The target is RNA polymerase sigma-70 factor from Bacteroidota, possibly a single domain of it.

Target sequence: MSDFEQIKQIKAGNIKVYESLFRSLYPGLCGYGLKILHNREVAEEMVQEVFYLLWKNRETLQINSSLNAYLYKAVYNKCLHYIEHQQVVDKYAANQMTIAAATYSTNDAMQTGELYLVYKKTLQQLPLRCRKIFQMNRTYGFKYQEIADKLSLSVKTVEADMGKALKAFRQSFAEFHMTE

Starting binder sequence: MIEEIKKILENGSPEQREVAEKIFSGYKKAFKRLKSGENTDEVIDRLVLYLSKLELLIEKFENQ

Computed backbone of the complex, before any changes:
């Protein structure tokens, strides 16, 4: 089946053609994403999102090149977007470095371990949707609109669930007591 | 967690080491603010952000 016919069938809602395309290209696209990100799980998530968006937006698709080239470009763009969100995290870290140099004792290492356990416990206690939304934003760096689109929710719902997650962490961390 | 971060800094790829170093540096600054008694929402939100990033980094490194 030609690229032209595949695109036509996908725009028409032919899920079998879409699934066949997914199975045939998934390994190669994941390998490509892995070369860029050096993280297999994140690379697979980027590829899955590309295919999700291909299907979701199929009626307005305009592909003027090969379908293969389009999908590789889309994966590249998703990987770049992920890296840019990582740079936002790095920018926060750099700004903190200009505030004060910090010493880090053996006691600090032990208290970090304890705080990390509080973090993990709180994360596991979140309702599943709140946990997923939190991880998509804070761990994977998706913007709220991107999360809303991916989960078929309003941005307002995404904001509310993020608020619930952050409130839970603020409560559990506020109870954490540190001594030197 | 500290031991896992040390392993990344010693044995990770150049990209993994760079990311780990930057995120952990930010974490340490927010941690010191909390330890000094600054338990504001801003400090806690920063700690949670950095811990979420460190958790992912450790998981990926251990499962590669």
């Amino acid at each position: 089946m030609s690229d032209f016919e595949q695109i036509k069938q996908i725009k028409a809602g032919n899920i079998k053609v879409y699934e066949s395309l997914f199975r045939s290209l998934y390994p190669g696209l994941c390998g490509y994403g892995l070369k860029i990100l050096h993280n297999r799980e994140v690379a697979e998530e980027m590829v899955q999102e590309v295919f999700y968006l291909l299907w979701k937006n199929r009626e307005t698709l305009q592909i003027n090149s090969s379908l293969n080239a389009y999908l590789y470009k889309a994966v590249y763009n998703k990987c770049l977007h992920y890296i840019e969100h990582q740079q936002v995290v790095d920018k926060y870290a750099a700004n903190q470095m200009t505030i004060a140099a910090a010493t880090y004792s053996t006691n600090d290492a032990m208290q970090t371990g304890e705080l990390y356990l509080v973090y993990k416990k709180t994360l596991q206690q979140l309702p599943l949707r709140c946990r997923k939304i939190f991880q998509m934003n804070r761990t994977y760096g998706f913007k709220y609109q991107e999360i809303a689109d991916k989960l078929s929710l309003s941005v307002k719902t995404v904001e509310a669930d993020m608020g619930k997650a952050l409130k839970a962490f603020r409560q559990s961390f506020a109870e954490f007591h540190m001594t030197e | 967690m500290i031991e896992e971060i040390k392993k990344i800094l010693e044995n990770g790829s150049p990209e993994q080491r760079e990311v780990a170093e930057k995120i952990f540096s930010g974490y340490k600054k927010a941690f010191k603010r909390l330890k000094s008694g600054e338990n504001t929402d801003e400090v806690i939100d920063r700690l949670v952000l950095y811990l979420s990033k460190l958790e992912l980094l450790i998981e990926k490194f251990e499962n590669q």

All structures and changes in binding described here are computed predictions, not measurements.

## Round 1

Each round edits the parent sequence, the best design so far. L47F enlarges a helix 3 leucine that rests against target L115 and F173. The edit is predicted to destabilize the complex and is dropped.

The phenylalanine keeps both partners, but the binder shifts, pulling its L51 off target F173 and its S52 off target Y119. The ring probably takes up more room than this hydrophobic site offers.

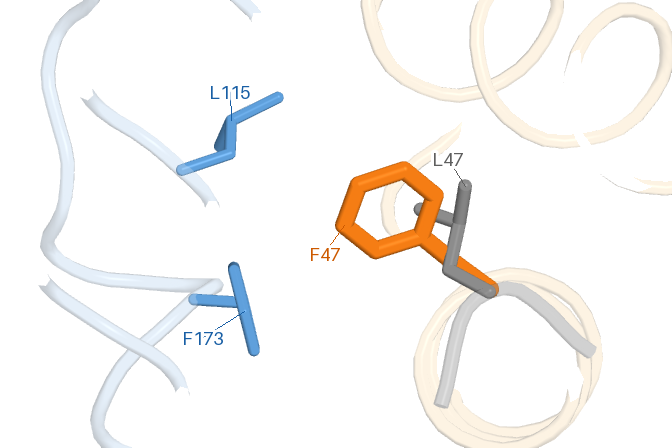
L47F beside target L115 and F173, with the old side chain gray, the new one orange and target residues blue. These views use one predicted model apiece and draw its polar contacts as dashes; the text counts only contacts that most of the models share.

## Round 2

F31S/K35F/V48L/K60S alters residues on helices 2 and 3. F31 touches target D108, Q111 and M178; K35 forms salt bridges with target D108 and E180; V48 sits among target Y119, F134, F169 and F173; and K60 meets target E41. Strong destabilization is predicted, so the parent sequence stays.

S31 only grazes the target, F35 trades its salt bridges for packing around target L115 and F176, L48 keeps its partners, and S60 loses contact. Removing the ring at 31 is a plausible cost, though no edit is isolated.

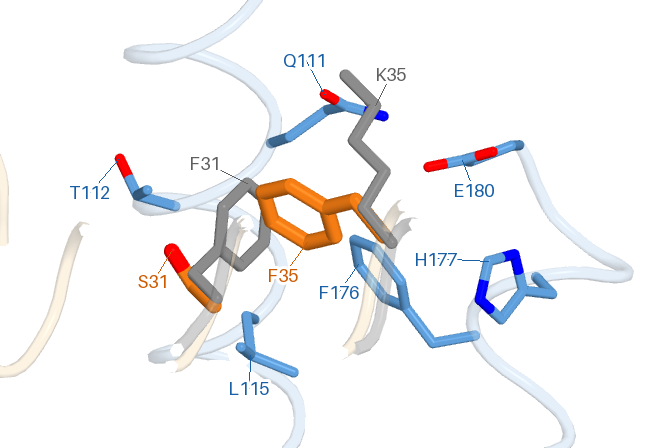
K35F and F31S with target Q111, T112, L115 and F176.

## Round 3

In I2N/I23Y/R46Q/L49Q, I2 starts against target Y104, A109 and T112, and L49 against target R138. R46 brushes target Y92 and Q96, while I23 has no lasting contact. The set is predicted to destabilize the complex and is discarded.

N2 hydrogen-bonds to the backbone of target A109 and Q49 to target R138; Y23 and Q46 have no steady partners. The new bonds may not repay the lost nonpolar packing, since polar groups must shed water to form them.

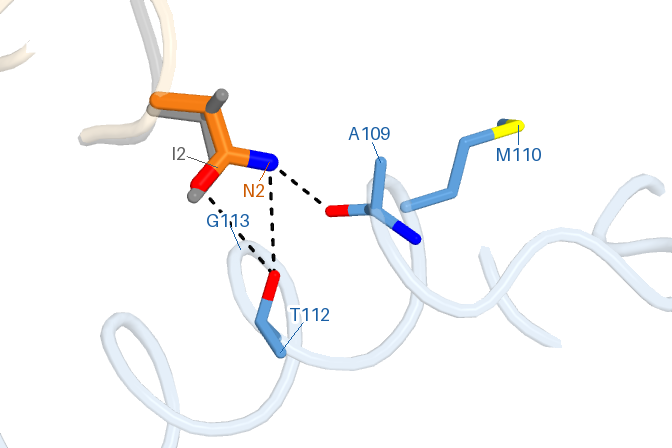
I2N near target A109, M110, T112 and G113.

## Round 4

F31K/L49D/L51W/K53H replaces F31 and L49, with their contacts above, plus L51, which lies against target L115, Y116, Y119 and F173, and K53, which hydrogen-bonds to the backbone of target T139. The complex is predicted to be greatly destabilized, and the edits are abandoned.

No reliable binding arrangement emerges, so new contacts cannot be assigned. A charge at 31 or a bulky tryptophan at 51 could each disrupt nonpolar packing.

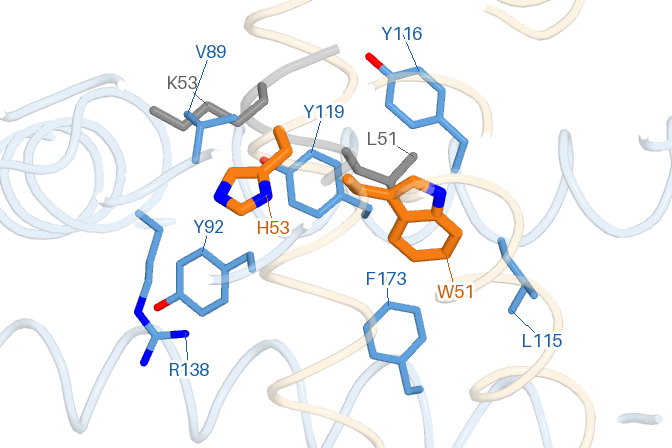
L51W and K53H with target L115, Y116, Y119, R138 and F173.

## Round 5

I23T/F24L/Y27F/K29E reworks helix 2. F24 leans on target Y104, Y27 hydrogen-bonds to target T112, K29 touches target Q96, and I23 has no steady partner. Predicted stability falls, leaving the parent sequence in place.

T23, L24 and E29 make no lasting contacts. F27 touches target T112 and L115 but lacks the hydroxyl for a hydrogen bond. These losses may together loosen helix 2.

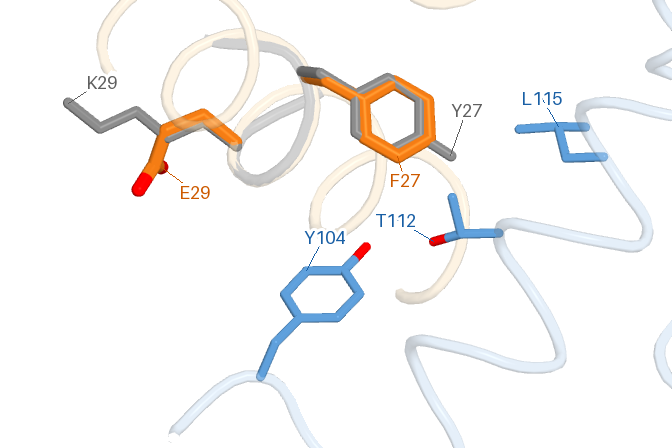
Y27F and K29E with target Y104, T112 and L115.

## Round 6

L34F enlarges a helix 2 leucine whose only partner is target M178. This edit is predicted to stabilize the complex and enters the parent sequence.

F34 retains target M178 and also reaches L115 and F176, apparently covering nonpolar surface beyond the leucine's reach. As the binder shifts, K35 hydrogen-bonds to target Q111, S52 hydrogen-bonds to the backbone of target R138, and E55 forms a salt bridge with target K120. The same substitution fared differently at 47, where it found no additional partners.

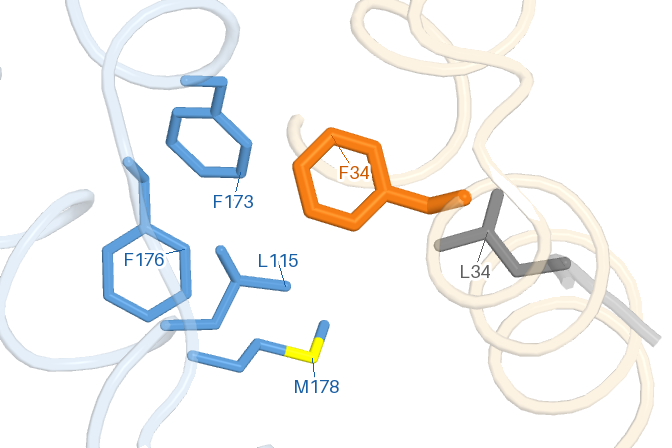
L34F among target L115, F173, F176 and M178.

## Round 7

D41S/Y50D/E55M/L56R alters helix 3. D41 pairs with target R170, E55 bonds to target Y116 and K120, and L56 lies against target T139 and Y140. Y50 now has no steady contact. The edits are predicted to destabilize the complex and are not kept.

S41 still touches target R170, M55 moves to target Y119 and L123, R56 keeps its neighbors, and D50 finds none. Giving up salt bridges to basic target residues may contribute, but the effects cannot be separated.

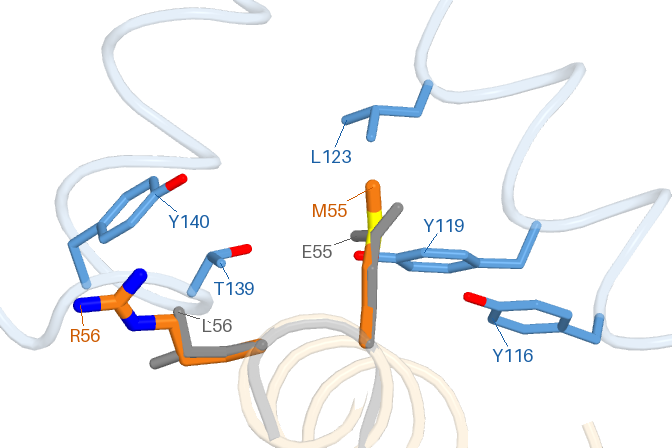
E55M and L56R with target Y116, Y119, L123, T139 and Y140.

## Round 8

K35S shortens the lysine that bonds to target D108 and Q111. Predicted stability is essentially unchanged, and the parent sequence stands.

S35 makes no lasting contact, and binder E55 also loses its salt bridge with target K120. Such pairs may add little net stability when water competes for their charges.

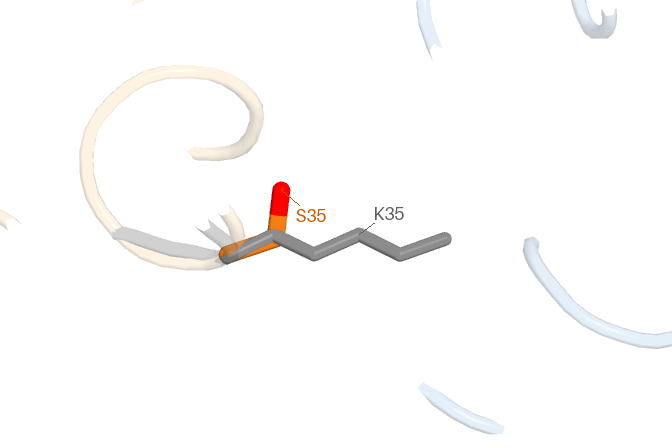
K35S, with no target residue close enough to be drawn.

## Round 9

F31Y adds a hydroxyl to the ring lying against target D108, Q111 and M178. A less stable complex is predicted, so phenylalanine stays.

Y31 hydrogen-bonds to target Q111 and touches T112 and L115. However, binder I2 leaves target Y104, Y27 loses its hydrogen bond to target T112, and F34 leaves target M178. Accommodating the hydroxyl seems to cost more than the new bond returns.

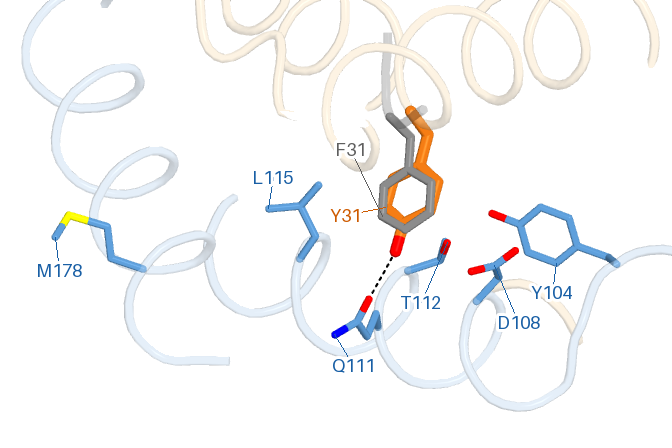
F31Y with target D108, Q111, T112, L115 and M178.

## Round 10

E10K reverses the charge of a helix 1 residue that only skims target M97. The edit is predicted neither to stabilize nor to destabilize the complex appreciably, and is not adopted.

K10 has no steady partner, suggesting that charge matters little here.

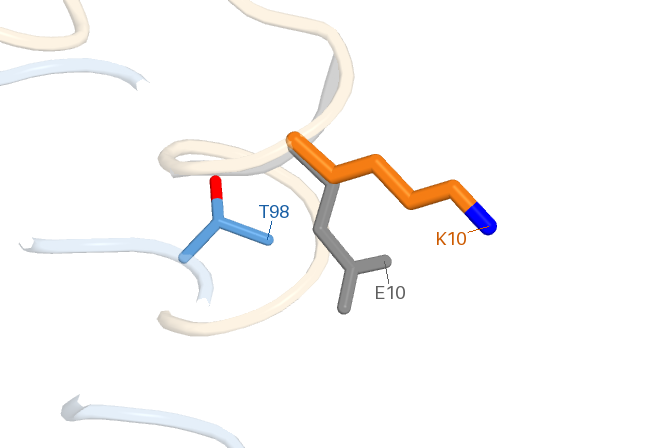
E10K near target T98.

## Round 11

K7R replaces a helix 1 lysine with no lasting target contact. Predicted stability holds level, and lysine remains.

Arginine preserves the charge and likewise finds no partner, which probably explains the indifference.

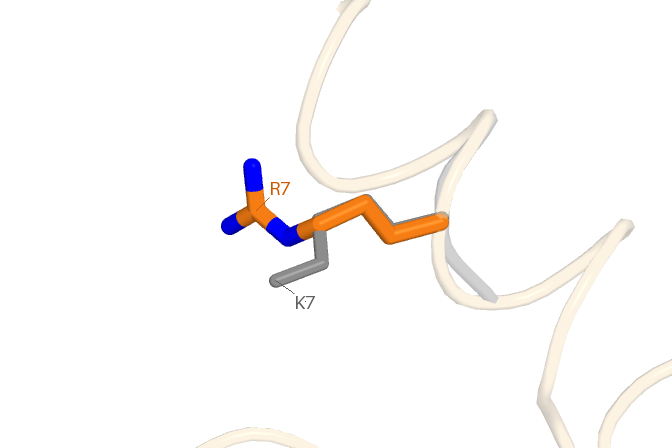
K7R, with no target residue near enough to show.

## Round 12

E21I puts a nonpolar side chain where a helix 2 glutamate touches target Q96. The complex is predicted to be about as stable as before, and the edit is left out.

I21 merely brushes target M97, probably burying too little surface to help.

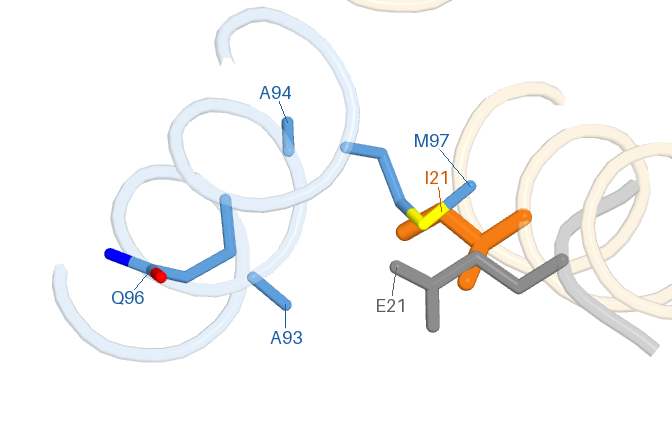
E21I near target A93, A94, Q96 and M97.

## Round 13

E62H changes a residue near the end of helix 3 that has no steady partner. No appreciable change in stability is predicted, so the parent sequence is retained.

H62 also makes no lasting contact, as expected for a position outside the interface.

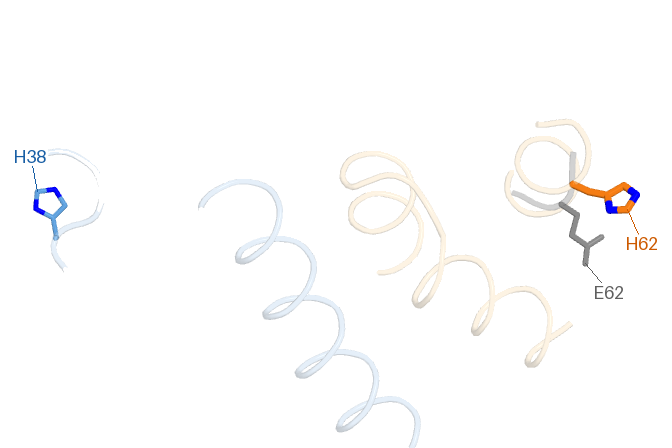
E62H near target H38.

## Round 14

I2V/E21T/S36N/R46A changes all three helices. I2 touches target Y104, A109 and T112, and E21 touches target Q96; S36 and R46 have no steady contacts in the parent sequence. Together the edits are predicted to stabilize the complex, and all are carried forward.

V2 keeps target A109 and T112, while T21, N36 and A46 have no lasting partners. The contacts do not explain the gain, and no single edit can be credited.

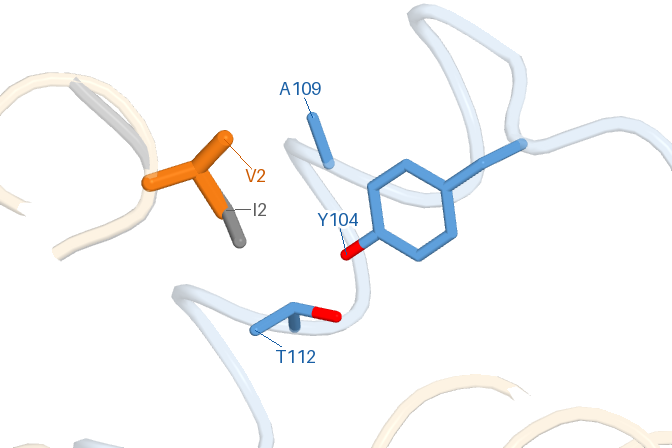
I2V with target Y104, A109 and T112.

## Round 15

M1R/S52K/K53M/E55M alters the binder's first residue and helix 3. M1 rests on target Y116. S52 touches target Y119 and T139 and bonds to the backbone of R138. K53 now only skirts that region, and E55 bonds to target Y116 and K120. The set is predicted to destabilize the complex severely and is rejected.

The model gives no dependable placement for the binder. A long, positive lysine at 52, beside target R138, is one possible cause among several.

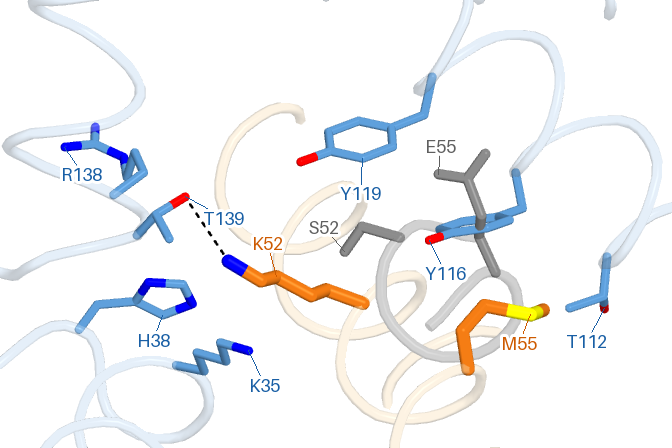
S52K and E55M with target Y116, Y119, R138 and T139.

## Round 16

L49S shortens the leucine lying along target R138. The predicted effect on stability is negligible, and leucine stays.

S49 makes only glancing contact with that arginine, and the salt bridge from binder E55 to target K120 lapses. Neither interaction appears essential, which suggests that position 49 was not the main problem in rounds 3 and 4.

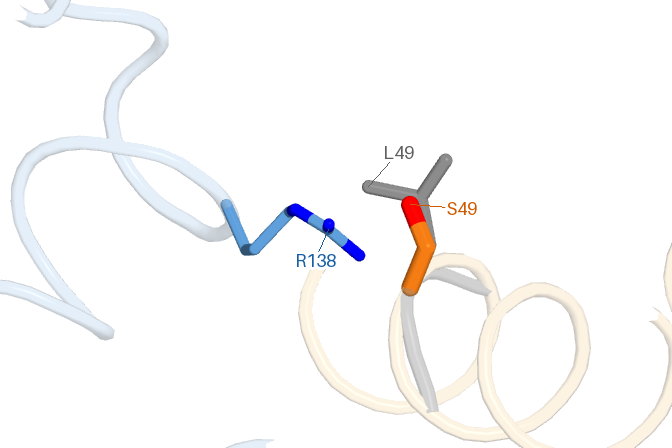
L49S beside target R138.

## Round 17

S52L enlarges the serine that sits against target Y119 and T139 and hydrogen-bonds to the backbone of target R138. Destabilization is predicted, and the edit is set aside.

L52 touches only target R138 and cannot form a side-chain hydrogen bond. The binder shifts, and its L56 leaves target Y140. The site seems to favor a small polar residue, consistent with the result for the set containing S52K.

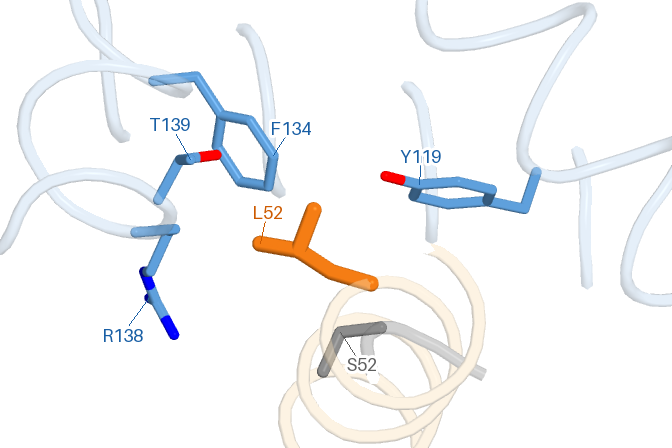
S52L among target Y119, F134, R138 and T139.

## Round 18

L51I moves the branch point of a side chain nestled against target Y116, Y119 and F173. The complex is predicted to remain about equally stable, so the parent sequence is unchanged.

I51 keeps the same partners, and binder I44 gains contact with target A174. Similar size and hydrophobicity probably make the two residues interchangeable here.

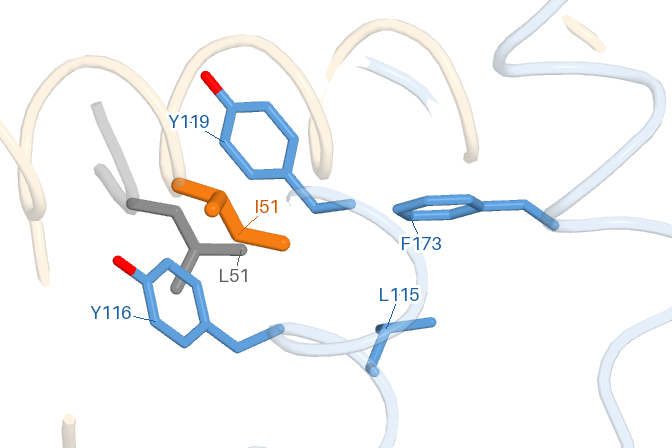
L51I with target L115, Y116, Y119 and F173.

## What the predictions favor

The best design comes from round 14. It carries I2V/E21T/L34F/S36N/R46A and is predicted, with a confidently modelled interface, to form a more stable complex than the starting binder.

Final binder sequence: MVEEIKKILENGSPEQREVATKIFSGYKKAFKRFKNGENTDEVIDALVLYLSKLELLIEKFENQ

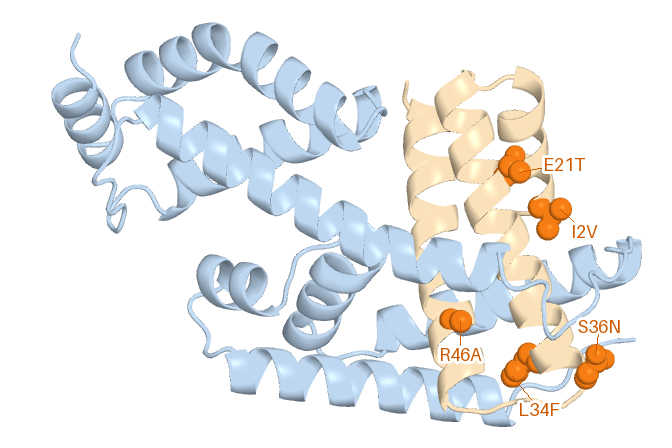
The final complex, with the target pale blue, the binder pale orange and side chains that differ from the start as orange spheres.

The predictions favor well-fitted nonpolar side chains over target L115, Y119, F173, F176 and M178. On binder helix 2, phenylalanine suits both 31 and 34. On helix 3, I44, L47, V48 and leucine or isoleucine at 51 supply aliphatic packing, and a small hydrogen-bonding serine suits 52.

Around this core, binder V2 and Y27 meet target T112, F24 meets target Y104, and D41 and D45 pair with target R170. Their individual value is untested, so keeping them is the cautious choice. Binder positions 7, 10, 21, 35, 49 and 62 each tolerate the single edit tried there.

The predictions argue against extra bulk at binder positions 47 and 52 and a hydroxyl on the ring at 31. A new hydrogen bond is unlikely to help if it displaces the surrounding packing.